User: The target is a type 1 glutamine amidotransferase-like domain-containing protein from Lactiplantibacillus plantarum, and the binder is a nanobody, numbered sequentially.

Target sequence: MALQQTVQQLGYAHVQLLDVLTDDLAALNTATVIILNGGYEFLLLKNLRETHVLERLRTLALAGKPIYGISAGAILLGPDLDLYAYLYPEDNTEQLASTTAINATTIRIYPHYDVHCEVKPQLPQLITDWEHKTGVTVKRLTNNQGLLVHGSQIQMIDSDS

Starting nanobody: QVQLVESGGGLVQAGGSLRLSCAVSGRTAYILALGWFRQAPGKEREFVAGINLNGGTTYVADSAKGRFTISRDNAKNSVYLQMDSLKPEDTALYYCAAKVLFGNPHVDRPSSYDYWGQGTQVTVSS

Computed backbone of the complex, before any changes:
């Protein structure tokens, strides 16, 4: 809805909003760019898994299709939601047995880190504790930062120069 | 640092209308929900209306159904509460609230929200 208008303002003339639960998904194969919107990360994972879009997105990403993830969408391009099950245990209301996500990259991010630390002061220590327990590194991104991942090439993008 | 600034309150006669605005400013976070709450003197803060920004579903408290409408203007990063058919019992301080932390919101609960405005007074005379 609002995202479609924003993308059109950036100069993309043919923008299609897809609901994975109800729509014909053939457009995923023909789109020039796929935008994976945010939302509630565990519900989004469940819906992508049940509609088999999760596997399609992984295949397309590994074949070089540009996919732009926003917030929860960006998180789901990574390996899993294990960090989020730890940080927000009440949010896994879908009771998913596995949190495996698209796994188009091994990079595990926490977006909005600067804003979220303001309202959740324990967040830095919780993430650090999780990293120590698991041996896995979390890439913290501020609200103005993103990552460009192409194969093994990783580039931080920062709008604040 | 997300800031919420309410405006549009005032004195209005019963049966009248007001439109409240909430301007969201500061470093933008991905906002998952926006809500309006109110608090009359001597009462607890109560839910008025909310919007779940994943899908755009709106919720309106029973006391306000048919009279109040919540909406958002993404271009202006603002949320609005249109209040029609106002009654003296609608007199209260009205607060805007935003949820930015991950999690499934119960949009009608104050504990779901991470940022709060200072409020705008609505006074409905009989």
């Amino acid at each position: 809805m609002a995202l479609q208008q924003t993308v059109q303002q950036l100069g993309y003339a043919h923008v299609q909003l897809l609901d994975v639960l109800t729509d014909d998904l053939a457009a995923l194969n023909t789109a020039t760019v796929i935008i994976l919107n945010g939302g509630y990360e565990f519900l989004l994972l469940k819906n992508l898994r049940e509609t088999h879009v999760l596997e399609r997105l992984r295949t397309l990403a590994l074949a070089g299709k540009p996919i732009y993830g926003i917030s929860a969408g960006a998180i789901l391009l990574g390996p899993d939601l294990d960090l989020y099950a730890y940080l927000y245990p009440e949010d896994n209301t879908e009771q998913l047995a596995s949190t495996t996500a698209i796994n188009a990259t091994t990079i595990r991010i926490y977006p909005h880190y600067d804003v979220h630390c303001e309202v959740k002061p324990q967040l830095p220590q919780l993430i650090t504790d999780w990293e120590h327990k698991t041996g896995v590194t979390v890439k913290r991104l501020t609200n103005n930062q993103g990552l460009l991942v192409h194969g093994s090439q990783i580039q931080m993008i920062d709008s604040d120069s | 640092q997300v800031q919420l600034v309410e405006s549009g309150g005032g004195l209005v006669q019963a049966g009248g209308s007001l439109r409240l605005s909430c301007a969201v400013s500061g470093r933008t976070a991905y906002i998952l929900a926006l809500g309006w709450f109110r608090q009359a003197p001597g009462k607890e803060r109560e839910f008025v209306a909310g919007i779940n920004l994943n899908g755009g579903t709106t919720y309106v408290a029973d006391s306000a159904k048919g009279r109040f409408t919540i909406s958002r203007d993404n271009a202006k990063n603002s949320v609005y509460l249109q209040m029609d058919s106002l009654k003296p019992e609608d007199t209260a301080l009205y607060y805007c609230a935003a949820k930015v932390l991950f999690g499934n919101p119960h949009v009608d609960r104050p504990s779901s929200y991470d940022y709060w405005g200072q409020g705008t007074q609505v006074t409905v005379s009989s």

Where does it sit?

Reply: Its CDR loops cover the target's Gly39–Tyr40 loop, the region around Tyr84 and Tyr88, and the stretch from Tyr110 to Lys120. Every structure and binding outcome here is computed, not measured. Each step swaps binder residues in the parent, the best design so far.

User: Binder Leu32 contacts target Tyr40, Gly55 has no steady partner, and Asn104's backbone bonds to target Asp91. How does Leu32Tyr/Gly55Leu/Asn104Arg change binding?

Reply: It boosts predicted binding and becomes the parent. Tyr32 meets target Gly39 and hydrogen-bonds to Ser71, while Arg104 lies against target Tyr40 and forms a salt bridge with Glu94. Leu55 stays free, so the new polar links may explain the gain.

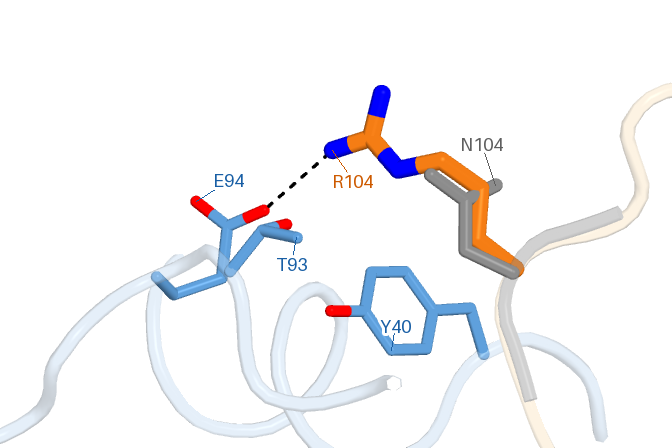
Asn104Arg near target Tyr40 and Glu94, with the old side chain gray, the new one orange and target residues blue. These views use one predicted model apiece and draw its polar contacts as dashes; the discussion ignores those that don't recur across predictions.

User: Tyr30 rests on target Ile70, Ser71 and His112; Val100 touches target Val115 and bonds through its backbone to His116. How would you categorise Tyr30His/Val100Met?

Reply: Strongly affinity-reducing, by prediction. No reliable pose emerges, so contacts cannot explain it, though the longer methionine may fit poorly.

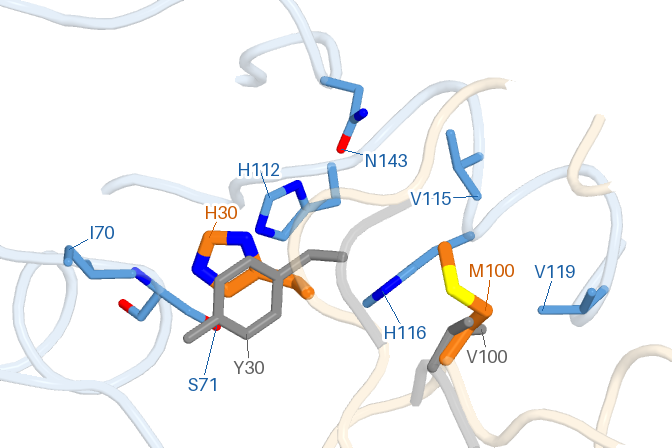
Tyr30His/Val100Met near target Ile70, His112, Val115 and His116.

User: Asn54 touches target Gly39, and Phe102 sits in a target pocket including Ile75, Tyr84, Tyr88, Tyr110 and His116. Is binding worse or better with Asn54Tyr/Phe102Gln?

Reply: Far worse in the model, with no dependable placement. A polar amide probably replaces the ring poorly in this largely aromatic pocket, though Tyr54 may contribute.

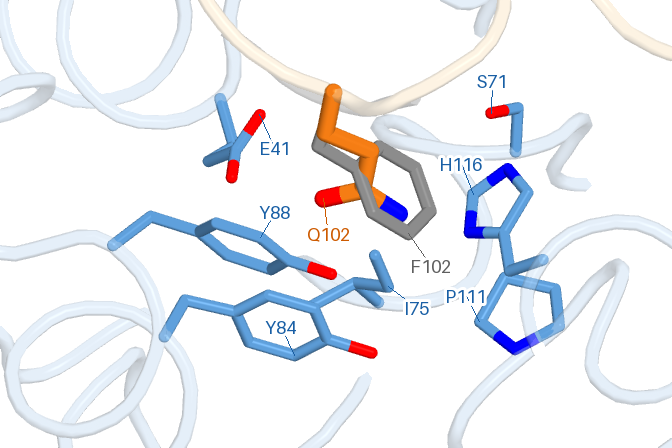
Phe102Gln among target Ile75, Tyr84, Tyr88 and His116.

User: Tyr30 lies on target Ile70, Ser71 and His112, Tyr32 meets target Gly39 and Ser71, and Leu55 is free. Tyr30Phe/Tyr32Leu/Leu55Gly would impair recognition. True?

Reply: True, predicted recognition suffers. Phe30 loses target Ile70, Leu32 only grazes Gly39, and binder Thr28 and Ala29 lose their contacts. CDR1 as a whole probably sits less snugly.

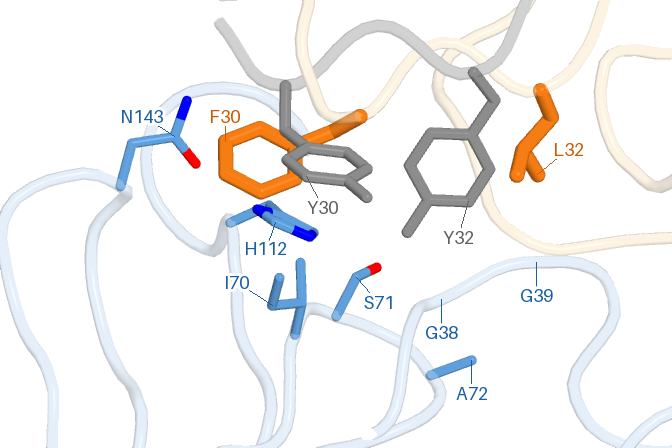
Tyr30Phe/Tyr32Leu near target Gly39, Ile70, Ser71 and His112.

User: Tyr30 has those same partners, and binder Tyr115 hydrogen-bonds to target Glu118 and touches Val119. How does Tyr30His/Tyr115Phe compare with the parent?

Reply: It is expected to underperform. His30 loses target Ile70 and Phe115 loses the Glu118 bond; either could matter. His30 still allows a pose here, which casts suspicion on Met100 earlier.

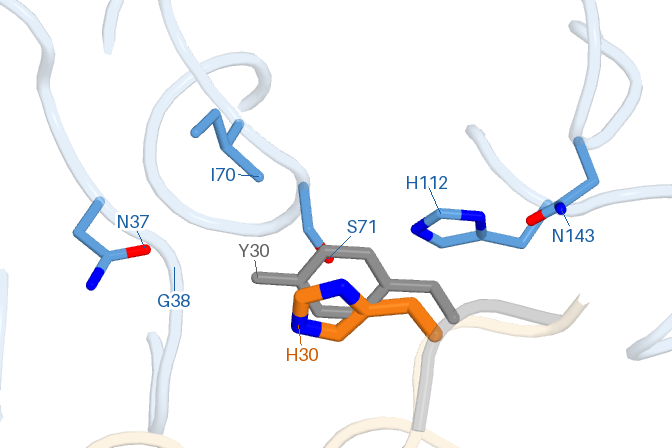
Tyr30His near target Ile70, Ser71 and His112.

User: Asn52 has no steady partner, and Asn54 touches target Gly39. What does Asn52Asp/Asn54Glu do to binding?

Reply: It boosts modelled binding, giving a new parent. Asp52 hydrogen-bonds to target Tyr40, Glu54 to the Gly39 backbone, and both press against Tyr40. Carboxylates are good hydrogen-bond acceptors, which probably suits this loop.

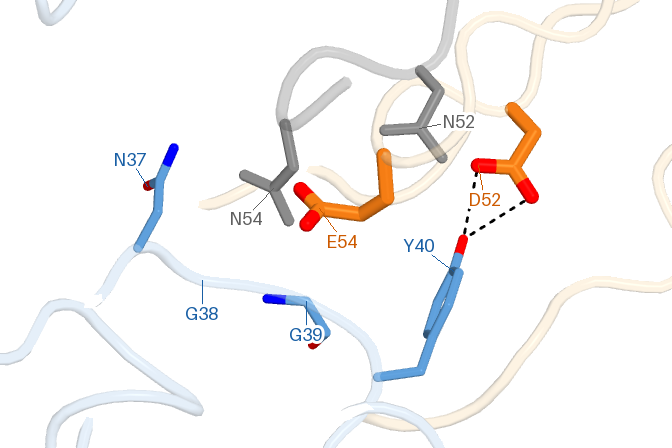
Asn52Asp/Asn54Glu beside target Gly39 and Tyr40.

User: Tyr30 now touches target Ser71 and His112, and Tyr32 touches target Tyr40. Which category fits Tyr30Gly/Tyr32Arg?

Reply: About affinity-neutral in the prediction, so the parent stays. Gly30 hardly reaches the target, but Arg32 keeps Tyr40, bonds to the Gly39 backbone and pairs with Glu41. Those gains may offset the missing ring.

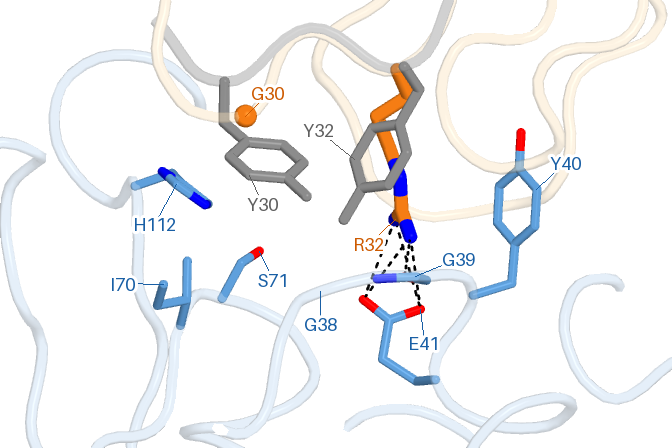
Tyr30Gly/Tyr32Arg near target Gly39, Tyr40, Glu41 and His112.

User: Leu55 now leans on target Tyr40, and Phe102 fills its pocket. Is Leu55Lys/Phe102Arg worse or better?

Reply: Much worse, as computed, and no trustworthy pose remains. Burying a charge in the pocket is probably costly, even with target Glu41 nearby, though Lys55 could share the blame.

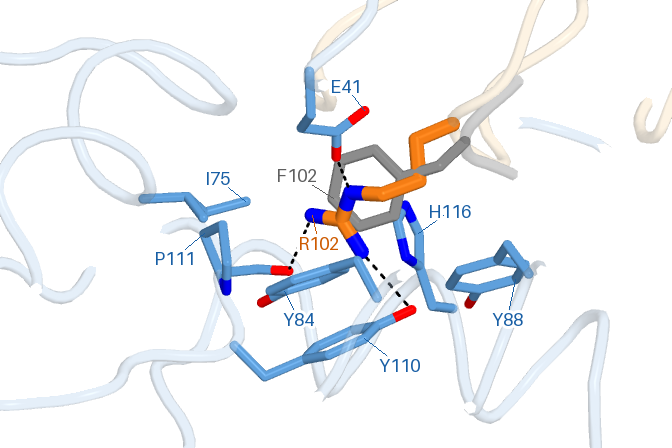
Phe102Arg among target Glu41, Ile75, Tyr84 and Tyr110.

User: Glu54 bonds to target Gly39's backbone and touches Tyr40, while Phe102 occupies the pocket. Would Glu54Ile/Phe102Asn impair recognition?

Reply: Yes, the model expects it to. Ile54 keeps the packing without the bond. Asn102 hydrogen-bonds to target Glu41 and touches Tyr88 but misses the remaining walls, probably leaving the pocket underfilled.

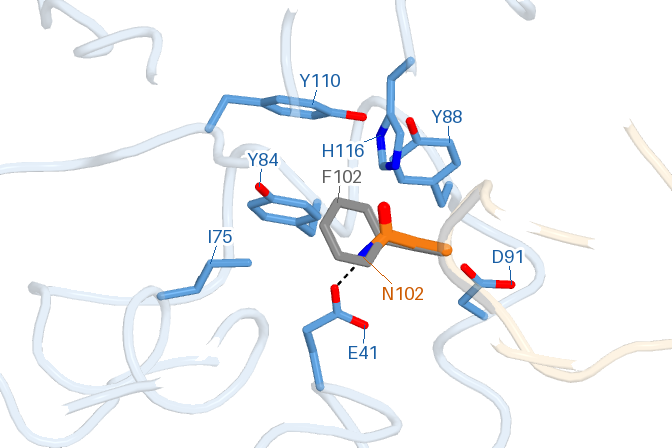
Phe102Asn near target Glu41, Tyr84 and Tyr88.

User: Tyr32 rests on target Tyr40; binder Tyr115 touches target Val115 and Val119 and bonds to Glu118. How do you rate Tyr32Met/Tyr115Ile against the parent?

Reply: It is predicted to outperform the parent and replaces it. Met32 keeps target Tyr40, Ile115 keeps Val119, and binder Val2's backbone now bonds to Glu118. Binder Tyr30 and Val100 also gain packing, so slimmer side chains may let their neighbours settle.

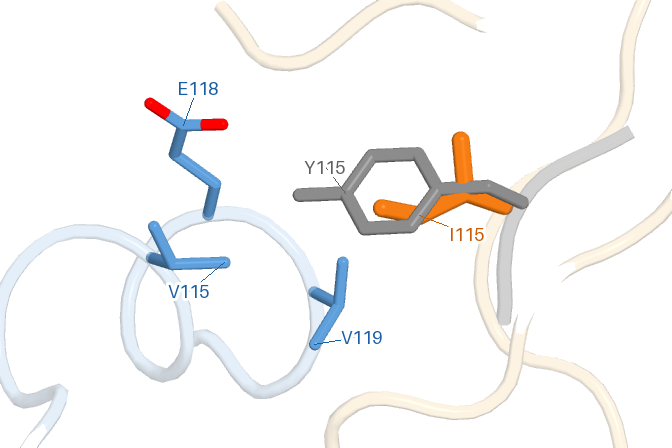
Tyr115Ile near target Val115, Glu118 and Val119.

User: Phe102 sits in the pocket, and Arg104 lies on target Tyr40. How does Phe102Tyr/Arg104Lys change binding?

Reply: It erodes predicted binding. Tyr102 keeps most pocket contacts and bonds to target Pro111's backbone, while Lys104 stays on Tyr40. The contacts offer no clear explanation.

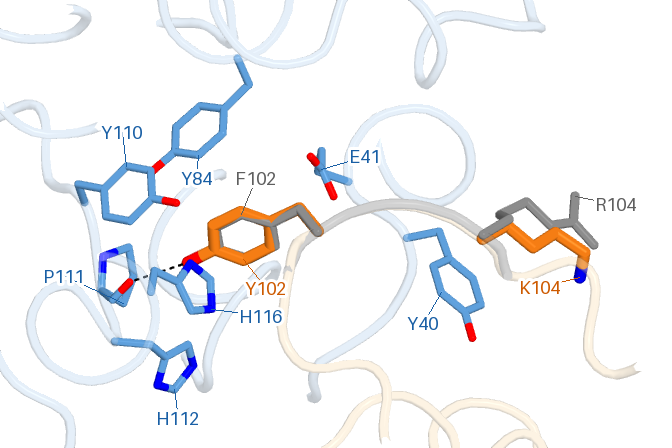
Phe102Tyr/Arg104Lys near target Tyr40, Tyr84, Pro111 and His116.

User: Val100 nestles against target Val115, His116 and Val119, with Arg104 on target Tyr40. How would you class Val100Ile/Arg104Asn?

Reply: Affinity-reducing, in the model. Ile100 keeps the backbone bond to target His116 but stops packing against it, and Asn104 still touches Tyr40. Extra bulk at 100 or losing arginine's reach could be responsible.

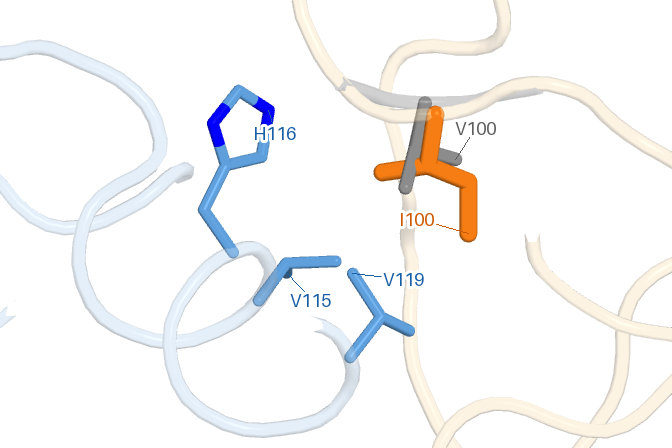
Val100Ile against target Val115, His116 and Val119.

User: Tyr30 touches target Ile70, Ser71 and His112; Leu101 touches target His116, Val119 and Lys120; binder Asp114 touches target Val119. Is Tyr30Gln/Leu101Ile/Asp114Phe worse or better?

Reply: Predicted binding is far worse. The model finds no convincing pose, leaving the cause unresolved among these swaps.

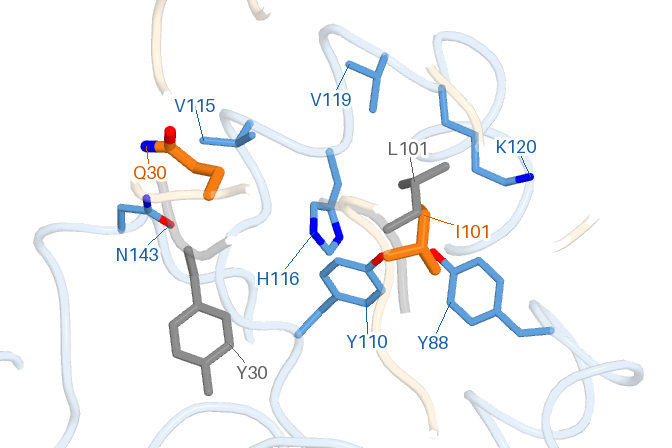
Tyr30Gln/Leu101Ile near target His116, Val119 and Lys120.

User: Thr28's backbone bonds to target Asn143, and Phe102 fills the pocket. Is it true that Thr28Leu/Phe102Met would impair recognition?

Reply: True, as predicted. Leu28 preserves the bond, but Met102 loses target Glu41, Tyr88 and His112, and binder Gly103 lets go of target Asp91. A flexible hydrophobic chain seems to fill the pocket less well than a ring.

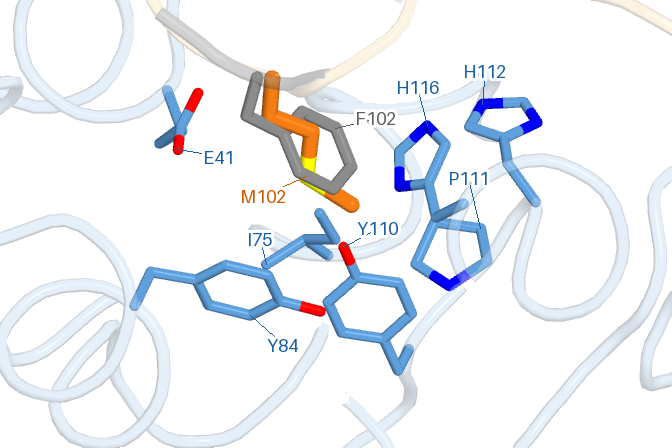
Phe102Met among target Ile75, Tyr84, Tyr110 and His116.

User: Met32 and Leu55 rest on target Tyr40, and Ile115 on target Val119. How does Met32Lys/Leu55Gly/Ile115Tyr measure up?

Reply: It is expected to fall far below the parent. Lys32 only brushes the target and Gly55 loses contact. Tyr115 bonds to target Glu118, but binder Val2 and Arg27 lose that partner. Thinner cover over Tyr40 may be part of the cost.

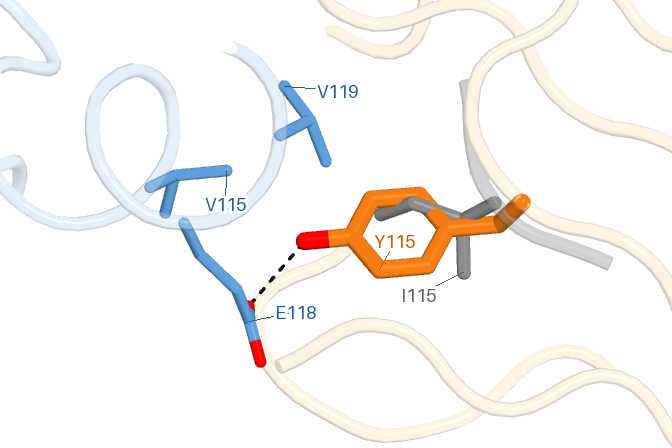
Ile115Tyr near target Val115, Glu118 and Val119.

User: Leu101 lies along target His116, Val119 and Lys120, next to Phe102 in the pocket. What does Leu101Ser/Phe102Gly do?

Reply: It sharply erodes modelled binding, and no reliable pose survives. Removing both large hydrophobic side chains probably strips CDR3 of its anchor.

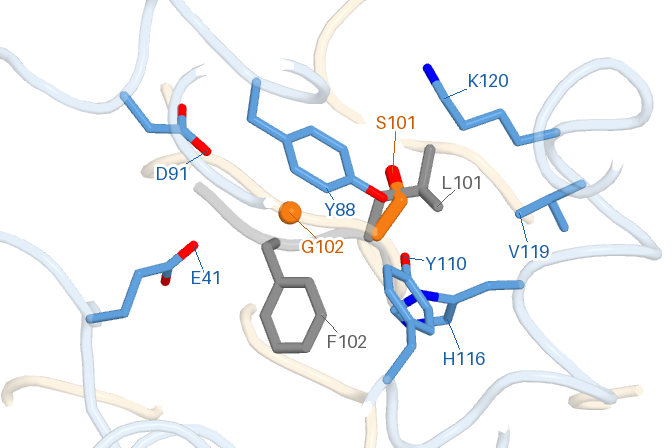
Leu101Ser/Phe102Gly laid onto the parent's pose, near target Tyr88, His116 and Val119.

User: Met32 touches target Tyr40, Leu34 has no steady partner, and Phe102 holds the pocket. Which category fits Met32Lys/Leu34Asn/Phe102Gly?

Reply: Strongly affinity-reducing, as computed. Lys32 keeps target Tyr40 and pairs with Glu41, Asn34 stays free, and Gly102 scarcely meets the pocket. The salt bridge apparently cannot compensate for the vacancy.

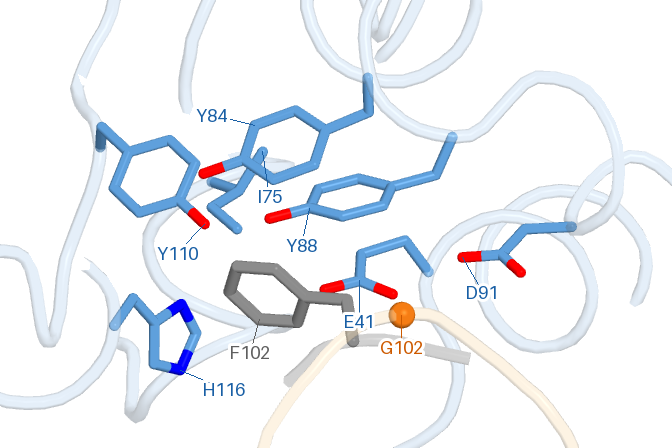
Phe102Gly near target Glu41, Tyr88 and Asp91.

User: Ala29 touches target Val115, Tyr30 touches target Ile70, Ser71 and His112, and Leu101 touches target His116, Val119 and Lys120. Is Ala29Arg/Tyr30Arg/Leu101Glu worse or better?

Reply: Far worse, by prediction. The binder shifts: Arg29 bonds to target Asn143, Arg30 to Asn37, and Glu101 to Ser71 and Asn143. These polar links probably fail to repay the lost hydrophobic packing.

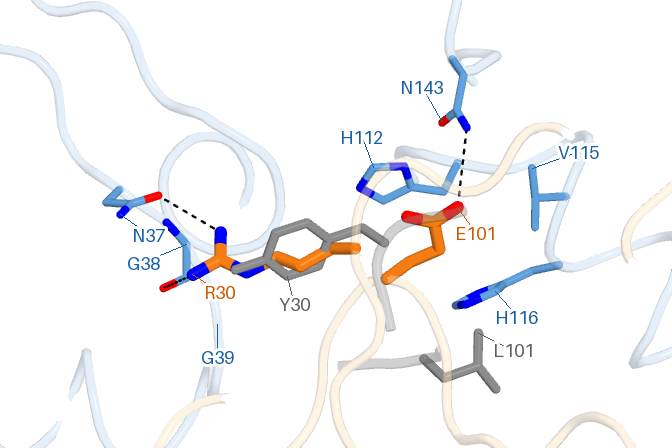
Tyr30Arg/Leu101Glu with the parent laid onto the new pose, near target Asn37, His112 and Asn143.

User: Which design comes out best overall?

Reply: The one carrying Leu32Met/Asn52Asp/Asn54Glu/Gly55Leu/Asn104Arg/Tyr115Ile. It has a confidently modelled interface and far better predicted binding than the start.

Final nanobody: QVQLVESGGGLVQAGGSLRLSCAVSGRTAYIMALGWFRQAPGKEREFVAGIDLELGTTYVADSAKGRFTISRDNAKNSVYLQMDSLKPEDTALYYCAAKVLFGRPHVDRPSSYDIWGQGTQVTVSS

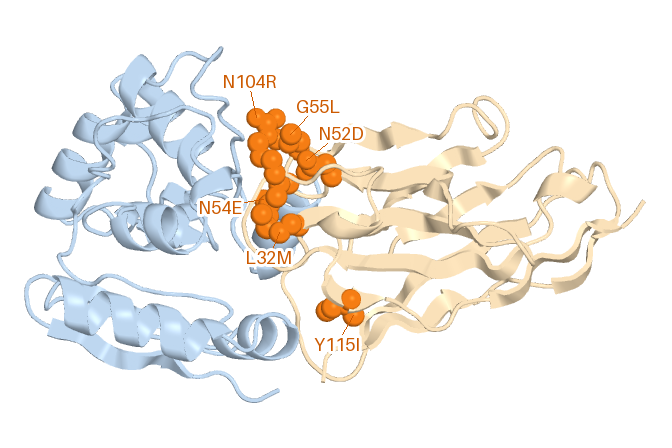
The whole final complex, with the target pale blue, the binder pale orange and side chains differing from the start as orange spheres.

User: What does this target want from a binder?

Reply: The predictions favor phenylalanine at binder position 102, filling the pocket lined by target Ile75, Tyr84, Tyr88, Tyr110 and His116. Every variant replacing it fares worse, even with tyrosine. Beside it, they favor hydrophobic Val100 and Leu101 against the target helix carrying His116 and Val119, with Ile115 also on Val119.

Around target Gly39 and Tyr40, they favor acceptors at binder 52 and 54, plus packing from Met32, Leu55 and Arg104. Binder Tyr30 suits target Ile70, Ser71 and His112, although glycine is tolerated alongside Arg32.

Because the swaps come in groups, each preference is an inference. The predictions argue most clearly against emptying the pocket, putting polar or charged groups at 101 and 102, and trading close packing for extra hydrogen bonds.